Q: The target is ribonuclease P protein component from an unclassified Parcubacteria group organism: MPVKLGRISRQKDFDRIWRQGKTWRNKFFVLRLLMNDLPHVRLAVVVSNKISRKAVVRNRLRRQTKEILRQALSDSAKGCDLVFIGQPSLVGGDFLEIKEAVVDLLKKSDV

The starting nanobody, numbered sequentially along its chain, is: DVQLQASGGGSVQAGGSLRLSCVASQNLPSDWLLGWYRQVPGSQRERVALIADKNTLYAGSVEGRFTISRDNAKNSIYLQMNNLKPEDSAVYYCRALGSGDYWGQGTQVTVSS

Predicted starting complex, target first:
Amino acid sequence: MPVKLGRISRQKDFDRIWRQGKTWRNKFFVLRLLMNDLPHVRLAVVVSNKISRKAVVRNRLRRQTKEILRQALSDSAKGCDLVFIGQPSLVGGDFLEIKEAVVDLLKKSDV
Amino acid sequence: DVQLQASGGGSVQAGGSLRLSCVASQNLPSDWLLGWYRQVPGSQRERVALIADKNTLYAGSVEGRFTISRDNAKNSIYLQMNNLKPEDSAVYYCRALGSGDYWGQGTQVTVSS
């Protein structure tokens, strides 16, 4: 069963995550993580123009990453805000490489 | 907890074939990342082949020679290794990665010239 993932949308929540969050990184992503008081995980996946100028590519990478996260967090009930920020090498990444990188970051950050 | 049991390793001459098997103790979701990695003494484990749902990925050094596959009814993952070379000699480990991260115990593959 897929876990309910909230969306990080308010600027004040992003500001708090940047100010107070912890950071992990690998070849494909930077992860910012901050615990929240909600009964669920909230998520943002950032793929900027620096990664690709093509919107269709950025949207595909965001969707792939969100789907991987939705499945990987399916049994998690911990309330945290997660921001995944794509790094330049992401554009050349195969879907399974991206999946490996996402799940490895979740493991490293103990989510 | 998932237990993974790897088997099928052995000794073979260059150009030969082997089929590795990895049996999971329970059914694994189809979207988990399953795969084979290998390790030569003194080196880090390296990715050999991955499978999740209908997607596969191979290391460049094995592409065209190795095939990963999955049998959900048997909770098993396979690695068909054809045209084996001495540089393929290693301990091969299966892995299941999803909401957890599980490794098999390894199976030795030795390819003689």

A: Every structure and binding effect here is computed, not measured.

Q: What happens with D31N in CDR1 and T56I in CDR2?

A: The pair is predicted to bind worse. Binder Asp31 had a backbone hydrogen bond to target Lys99, and binder Thr56 grazed target Leu96. The variant cannot be placed reliably, and neither change can be blamed alone.

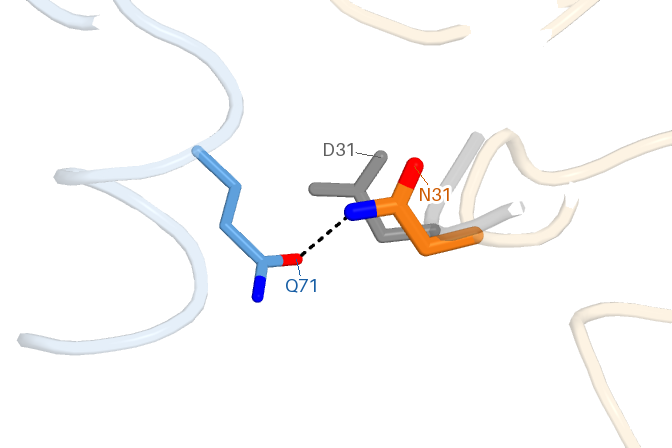
D31N near target Gln71, with the old side chain gray, the new one orange and target residues blue. The close-ups each come from a single predicted structure, whose polar contacts are dashed; the text follows the consensus of the predictions, so the two can differ.

Q: What about G98M in CDR3?

A: Predicted affinity increases, and this becomes the running best. Glycine only brushed target Val103, whereas methionine lies against target Gln71, Ala72 and Lys99. Its long, flexible side chain probably covers helix surface that glycine leaves bare. Binder Ser99 also gains a backbone hydrogen bond to target Lys107.

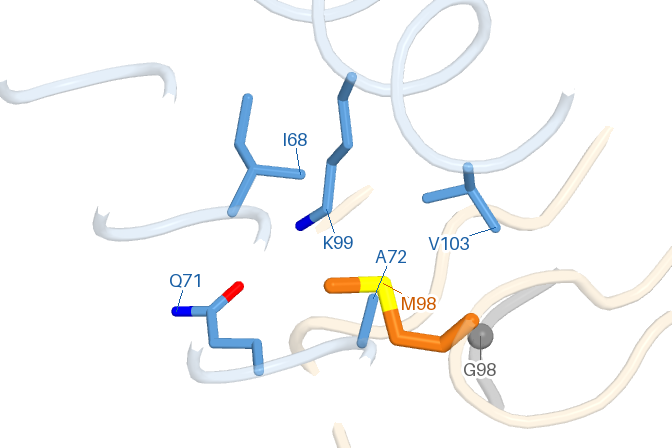
G98M with target Ile68, Gln71, Ala72, Lys99 and Val103.

Q: And N55W with T56F in CDR2?

A: Together they are predicted to bind much worse. Binder Asn55 rested on target Leu96, with Thr56 at its fringe, and the variant has no dependable pose. The aromatic rings may crowd this spot, but their effects cannot be separated.

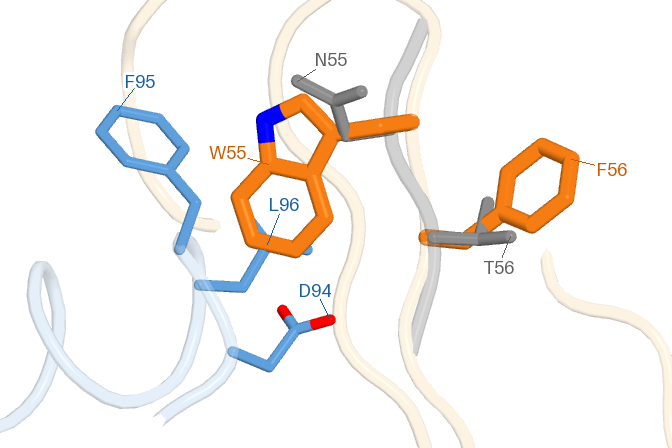
N55W and T56F laid onto the earlier design's pose, with target Asp94, Phe95 and Leu96.

Q: How does S99K in CDR3 fare?

A: It is expected to help and is carried forward. Serine offered a backbone hydrogen bond to target Lys107. Lysine instead lies along target Gln71 and Ala72 and forms a salt bridge with target Asp75, so its reach and positive charge seem to suit this acidic loop.

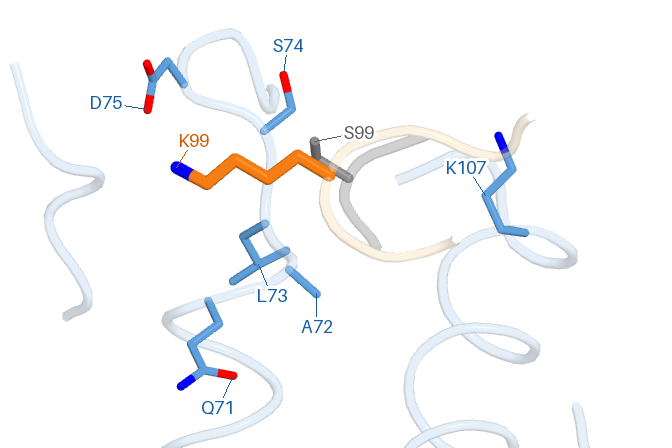
S99K with target Gln71, Ala72, Asp75 and Lys107.

Q: What does M98G do?

A: The predicted effect is strongly negative. The binder gives up methionine's contacts with target Gln71, Ala72 and Lys99 for a faint touch on Val103. Binder Leu33 picks up target Lys99, but that apparently cannot replace the lost side chain.

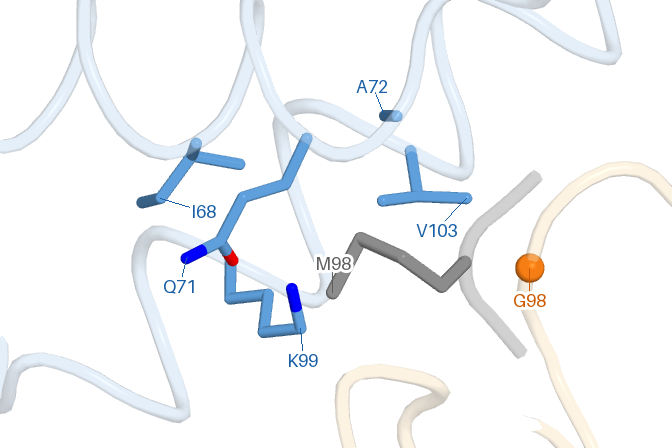
M98G with target Gln71, Ala72, Lys99 and Val103.

Q: What about L50Y in CDR2?

A: It is predicted to be tolerated, with no clear gain, so Leu50 stays. Leucine sat against target Leu96 and Glu100; tyrosine leaves Leu96 but keeps Glu100 and hydrogen-bonds to it. Binder Leu33 gains contact with target Lys99, while binder Arg95 loses its salt bridge to target Asp104. These gains and losses may cancel.

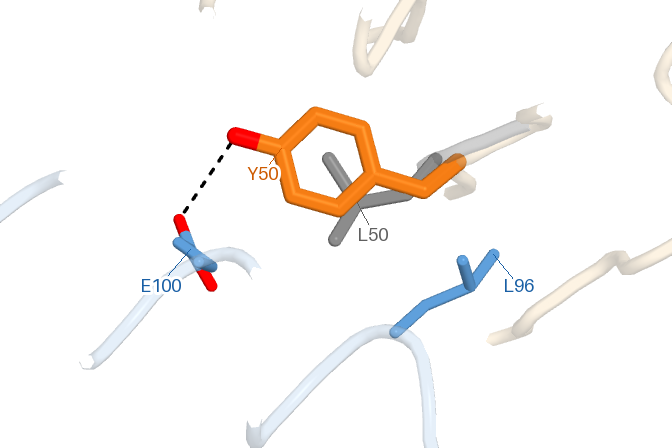
L50Y with target Leu96 and Glu100.

Q: And K99I on the binder?

A: Predicted affinity decreases sharply. The salt bridge to target Asp75 and the packing against Gln71 and Ala72 give way to glancing contact with Ala72 and Ser74. Shorter and uncharged, isoleucine likely has little to offer this polar patch.

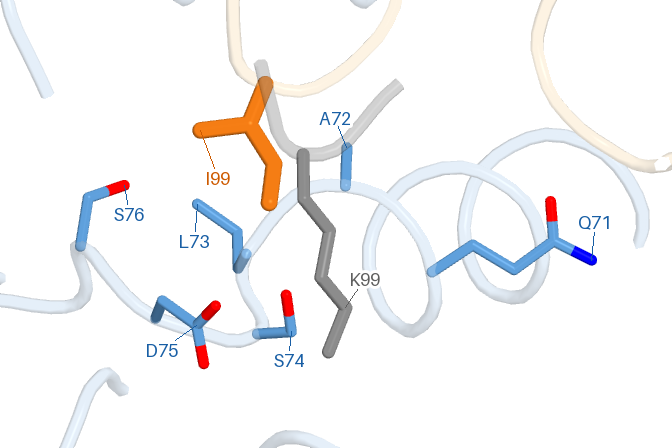
K99I with target Gln71, Ala72, Ser74 and Asp75.

Q: What comes of N55S?

A: It is predicted to be very damaging. Asparagine lay against target Leu96, and with serine the binder has no trustworthy placement. Serine may be too short to keep that contact, or may alter the loop's shape.

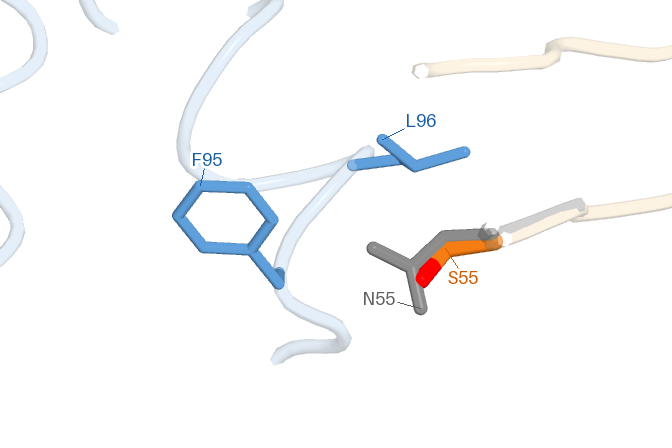
N55S laid onto the earlier design's pose, with target Phe95 and Leu96.

Q: How about L33I in CDR1?

A: Predicted affinity is about unchanged, and the running best keeps leucine. Leucine contacts target Leu96 and Glu100, while isoleucine contacts target Lys99 and Glu100. The similar hydrophobic side chains appear to cover the helix equally well.

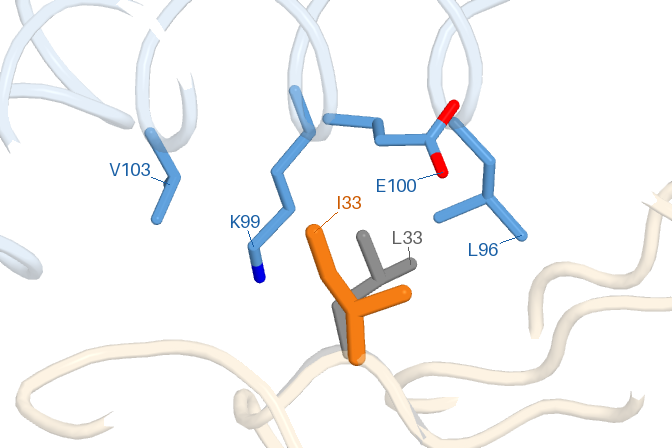
L33I with target Leu96, Lys99, Glu100 and Val103.

Q: What does D31Y do?

A: It is predicted to be advantageous and joins the running best. Tyrosine keeps the backbone hydrogen bond to target Lys99 and adds contact with target Gln71, plausibly through its broad ring. Binder Leu33 also gains target Lys99, and binder Met98 gains target Val103.

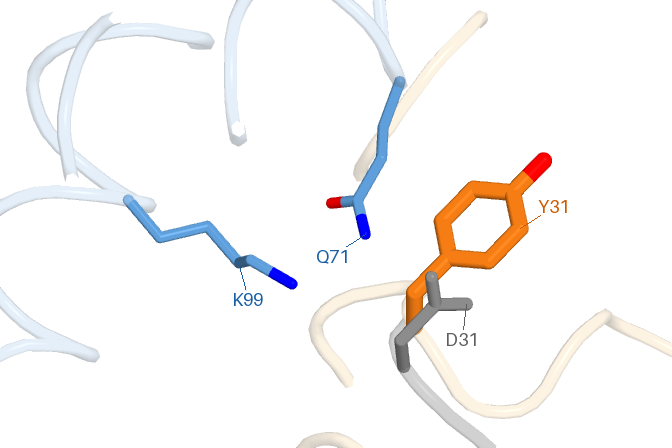
D31Y with target Gln71 and Lys99.

Q: And K99I with Tyr31 in place?

A: This is expected to hurt. Binder Lys99 here rests only on target Ala72, while isoleucine merely skims target Gln71, Ala72, Ser74 and Asp75. Binder Leu97 also loses contact with target Glu100. Lysine is favored even without a modelled salt bridge, perhaps because the surroundings are polar.

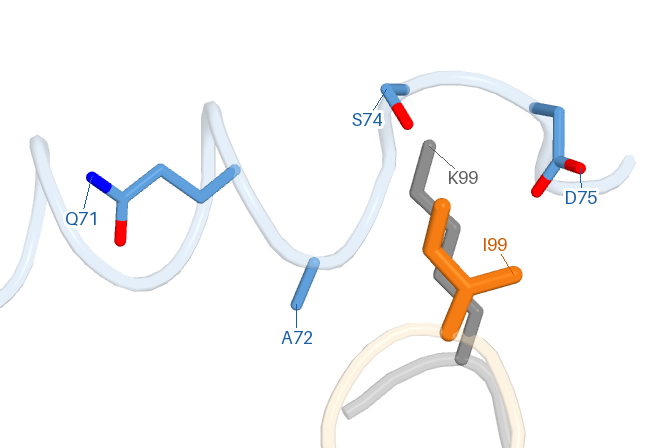
K99I with target Gln71, Ala72, Ser74 and Asp75.

Q: What about L97V and K99S together in CDR3?

A: The variant is predicted to bind better, and both changes are kept. Valine retains leucine's contact with target Val103 but not with Glu100. Serine trades lysine's contact with target Ala72 for a hydrogen bond to Asp75 and a backbone hydrogen bond to Lys107.

Elsewhere, binder Leu50 gains target Glu100, but binder Leu33 leaves target Leu96, binder Met98 leaves target Val103, and binder Arg95 loses its salt bridge to target Glu100. The new hydrogen bonds may outweigh these losses, though neither change can be credited alone.

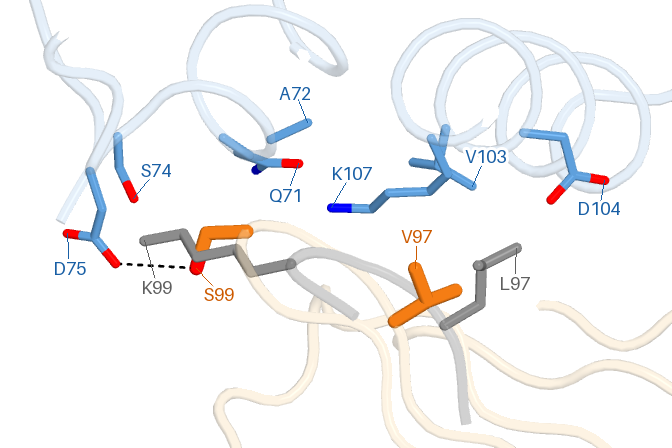
L97V and K99S with target Ala72, Asp75, Val103 and Lys107.

Q: How does S99L fare?

A: It is predicted to bind far worse. Leucine rests on target Ala72 but loses serine's hydrogen bonds to Asp75 and Lys107, and binder Leu50 slips off target Glu100. Hydrophobic contact seems a poor substitute for polar pairing here.

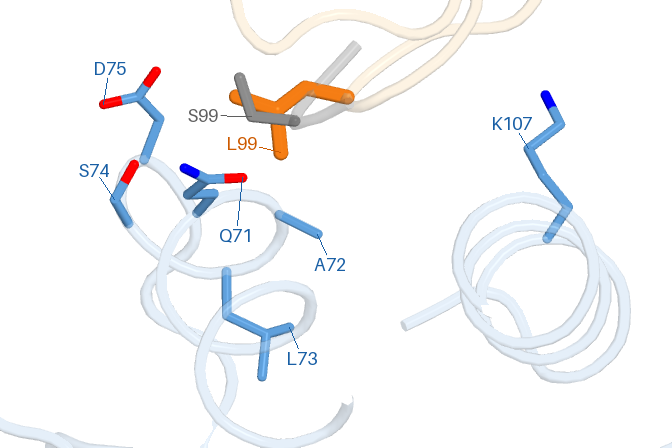
S99L with target Ala72, Asp75 and Lys107.

Q: And G100N in CDR3?

A: The predicted effect is roughly neutral, so glycine stays. Both residues only graze target Lys107, suggesting that the added amide finds no useful partner.

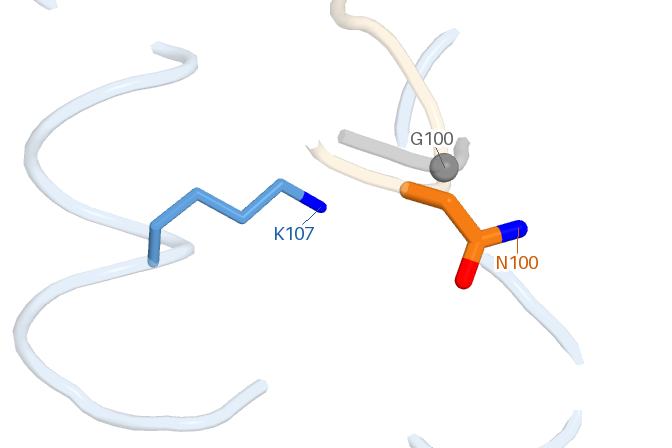
G100N with target Lys107.

Q: What happens with Y31Q and S99F?

A: Predicted affinity decreases greatly. Glutamine keeps the backbone hydrogen bond to target Lys99 but loses tyrosine's contact with target Gln71. Phenylalanine leans on target Ala72 without serine's bonds to Asp75 and Lys107, and binder Met98 loses target Lys99. The pattern at binder position 99 resembles S99L, but either change could contribute.

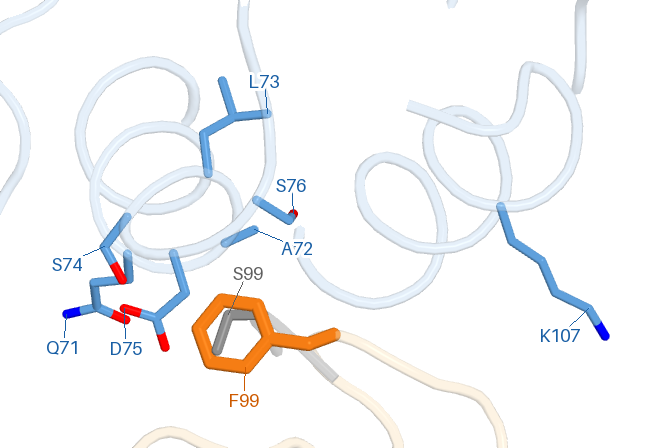
S99F with target Ala72, Asp75 and Lys107.

Q: What about L50V?

A: It is expected to hurt badly. Leucine spanned target Leu96 and Glu100, and the valine variant yields no reliable pose. Since the larger tyrosine was tolerated earlier, valine may be too short to reach the helix.

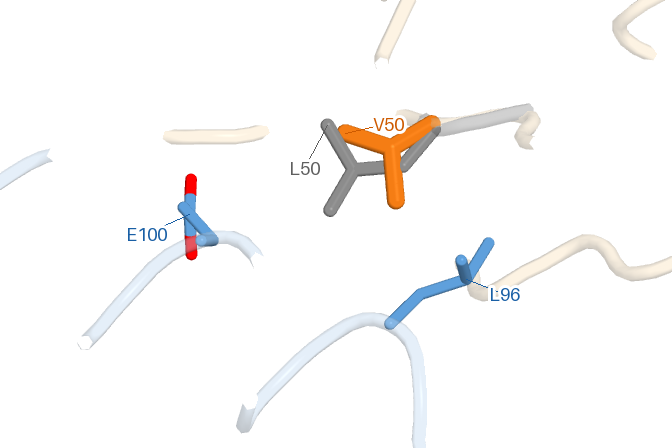
L50V laid onto the earlier design's pose, with target Leu96 and Glu100.

Q: And Y31I?

A: The predicted effect is negative, so tyrosine stays. Both residues contact target Gln71 and make the backbone hydrogen bond to target Lys99, so the contacts do not explain the difference.

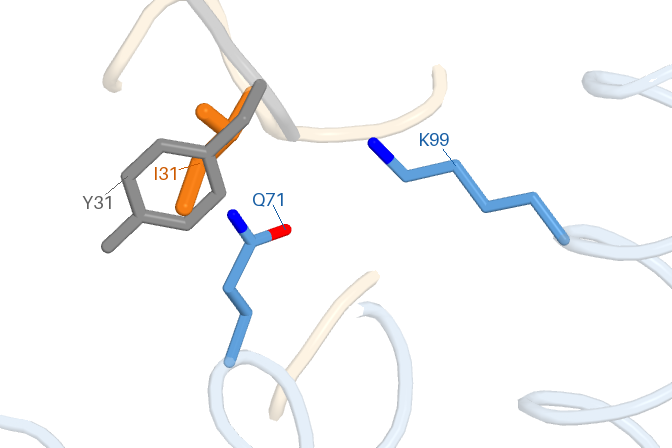
Y31I with target Gln71 and Lys99.

Q: Which design is best overall?

A: The one carrying D31Y, L97V and G98M, with binder position 99 back at serine. It has a confidently modelled interface and is predicted to bind far better than the start.

Its sequence is: DVQLQASGGGSVQAGGSLRLSCVASQNLPSYWLLGWYRQVPGSQRERVALIADKNTLYAGSVEGRFTISRDNAKNSIYLQMNNLKPEDSAVYYCRAVMSGDYWGQGTQVTVSS

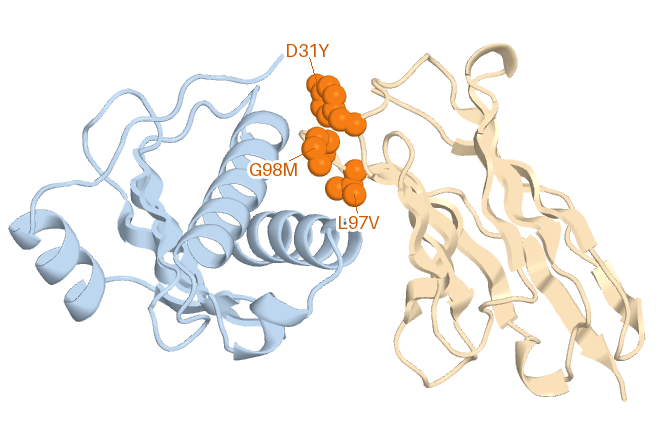
The final complex, with the target pale blue, the binder pale orange and side chains that differ from the start as orange spheres.

Q: What does this target want from a binder?

A: The predictions favor covering the helical surface around target Gln71, Ala72 and Lys99 with a long side chain like Met98 and a ring like Tyr31. At binder position 99 they favor a polar residue, serine or lysine, that can pair with target Asp75.

Binder Leu50, Asn55 and Leu57 cover target Leu96, and binder Val97 meets target Val103. The target's acidic residues take polar or positive partners, none varied here: binder Arg47 pairs with Glu97 and Glu100, Tyr37 with Glu100, and Arg95 with Asp104. There is some latitude on the binder for isoleucine at 33, tyrosine at 50 and asparagine at 100.

The predictions argue against glycine at binder position 98, hydrophobic residues at 99, isoleucine at 31, shorter side chains at 50 or 55, and paired aromatic rings at 55 and 56.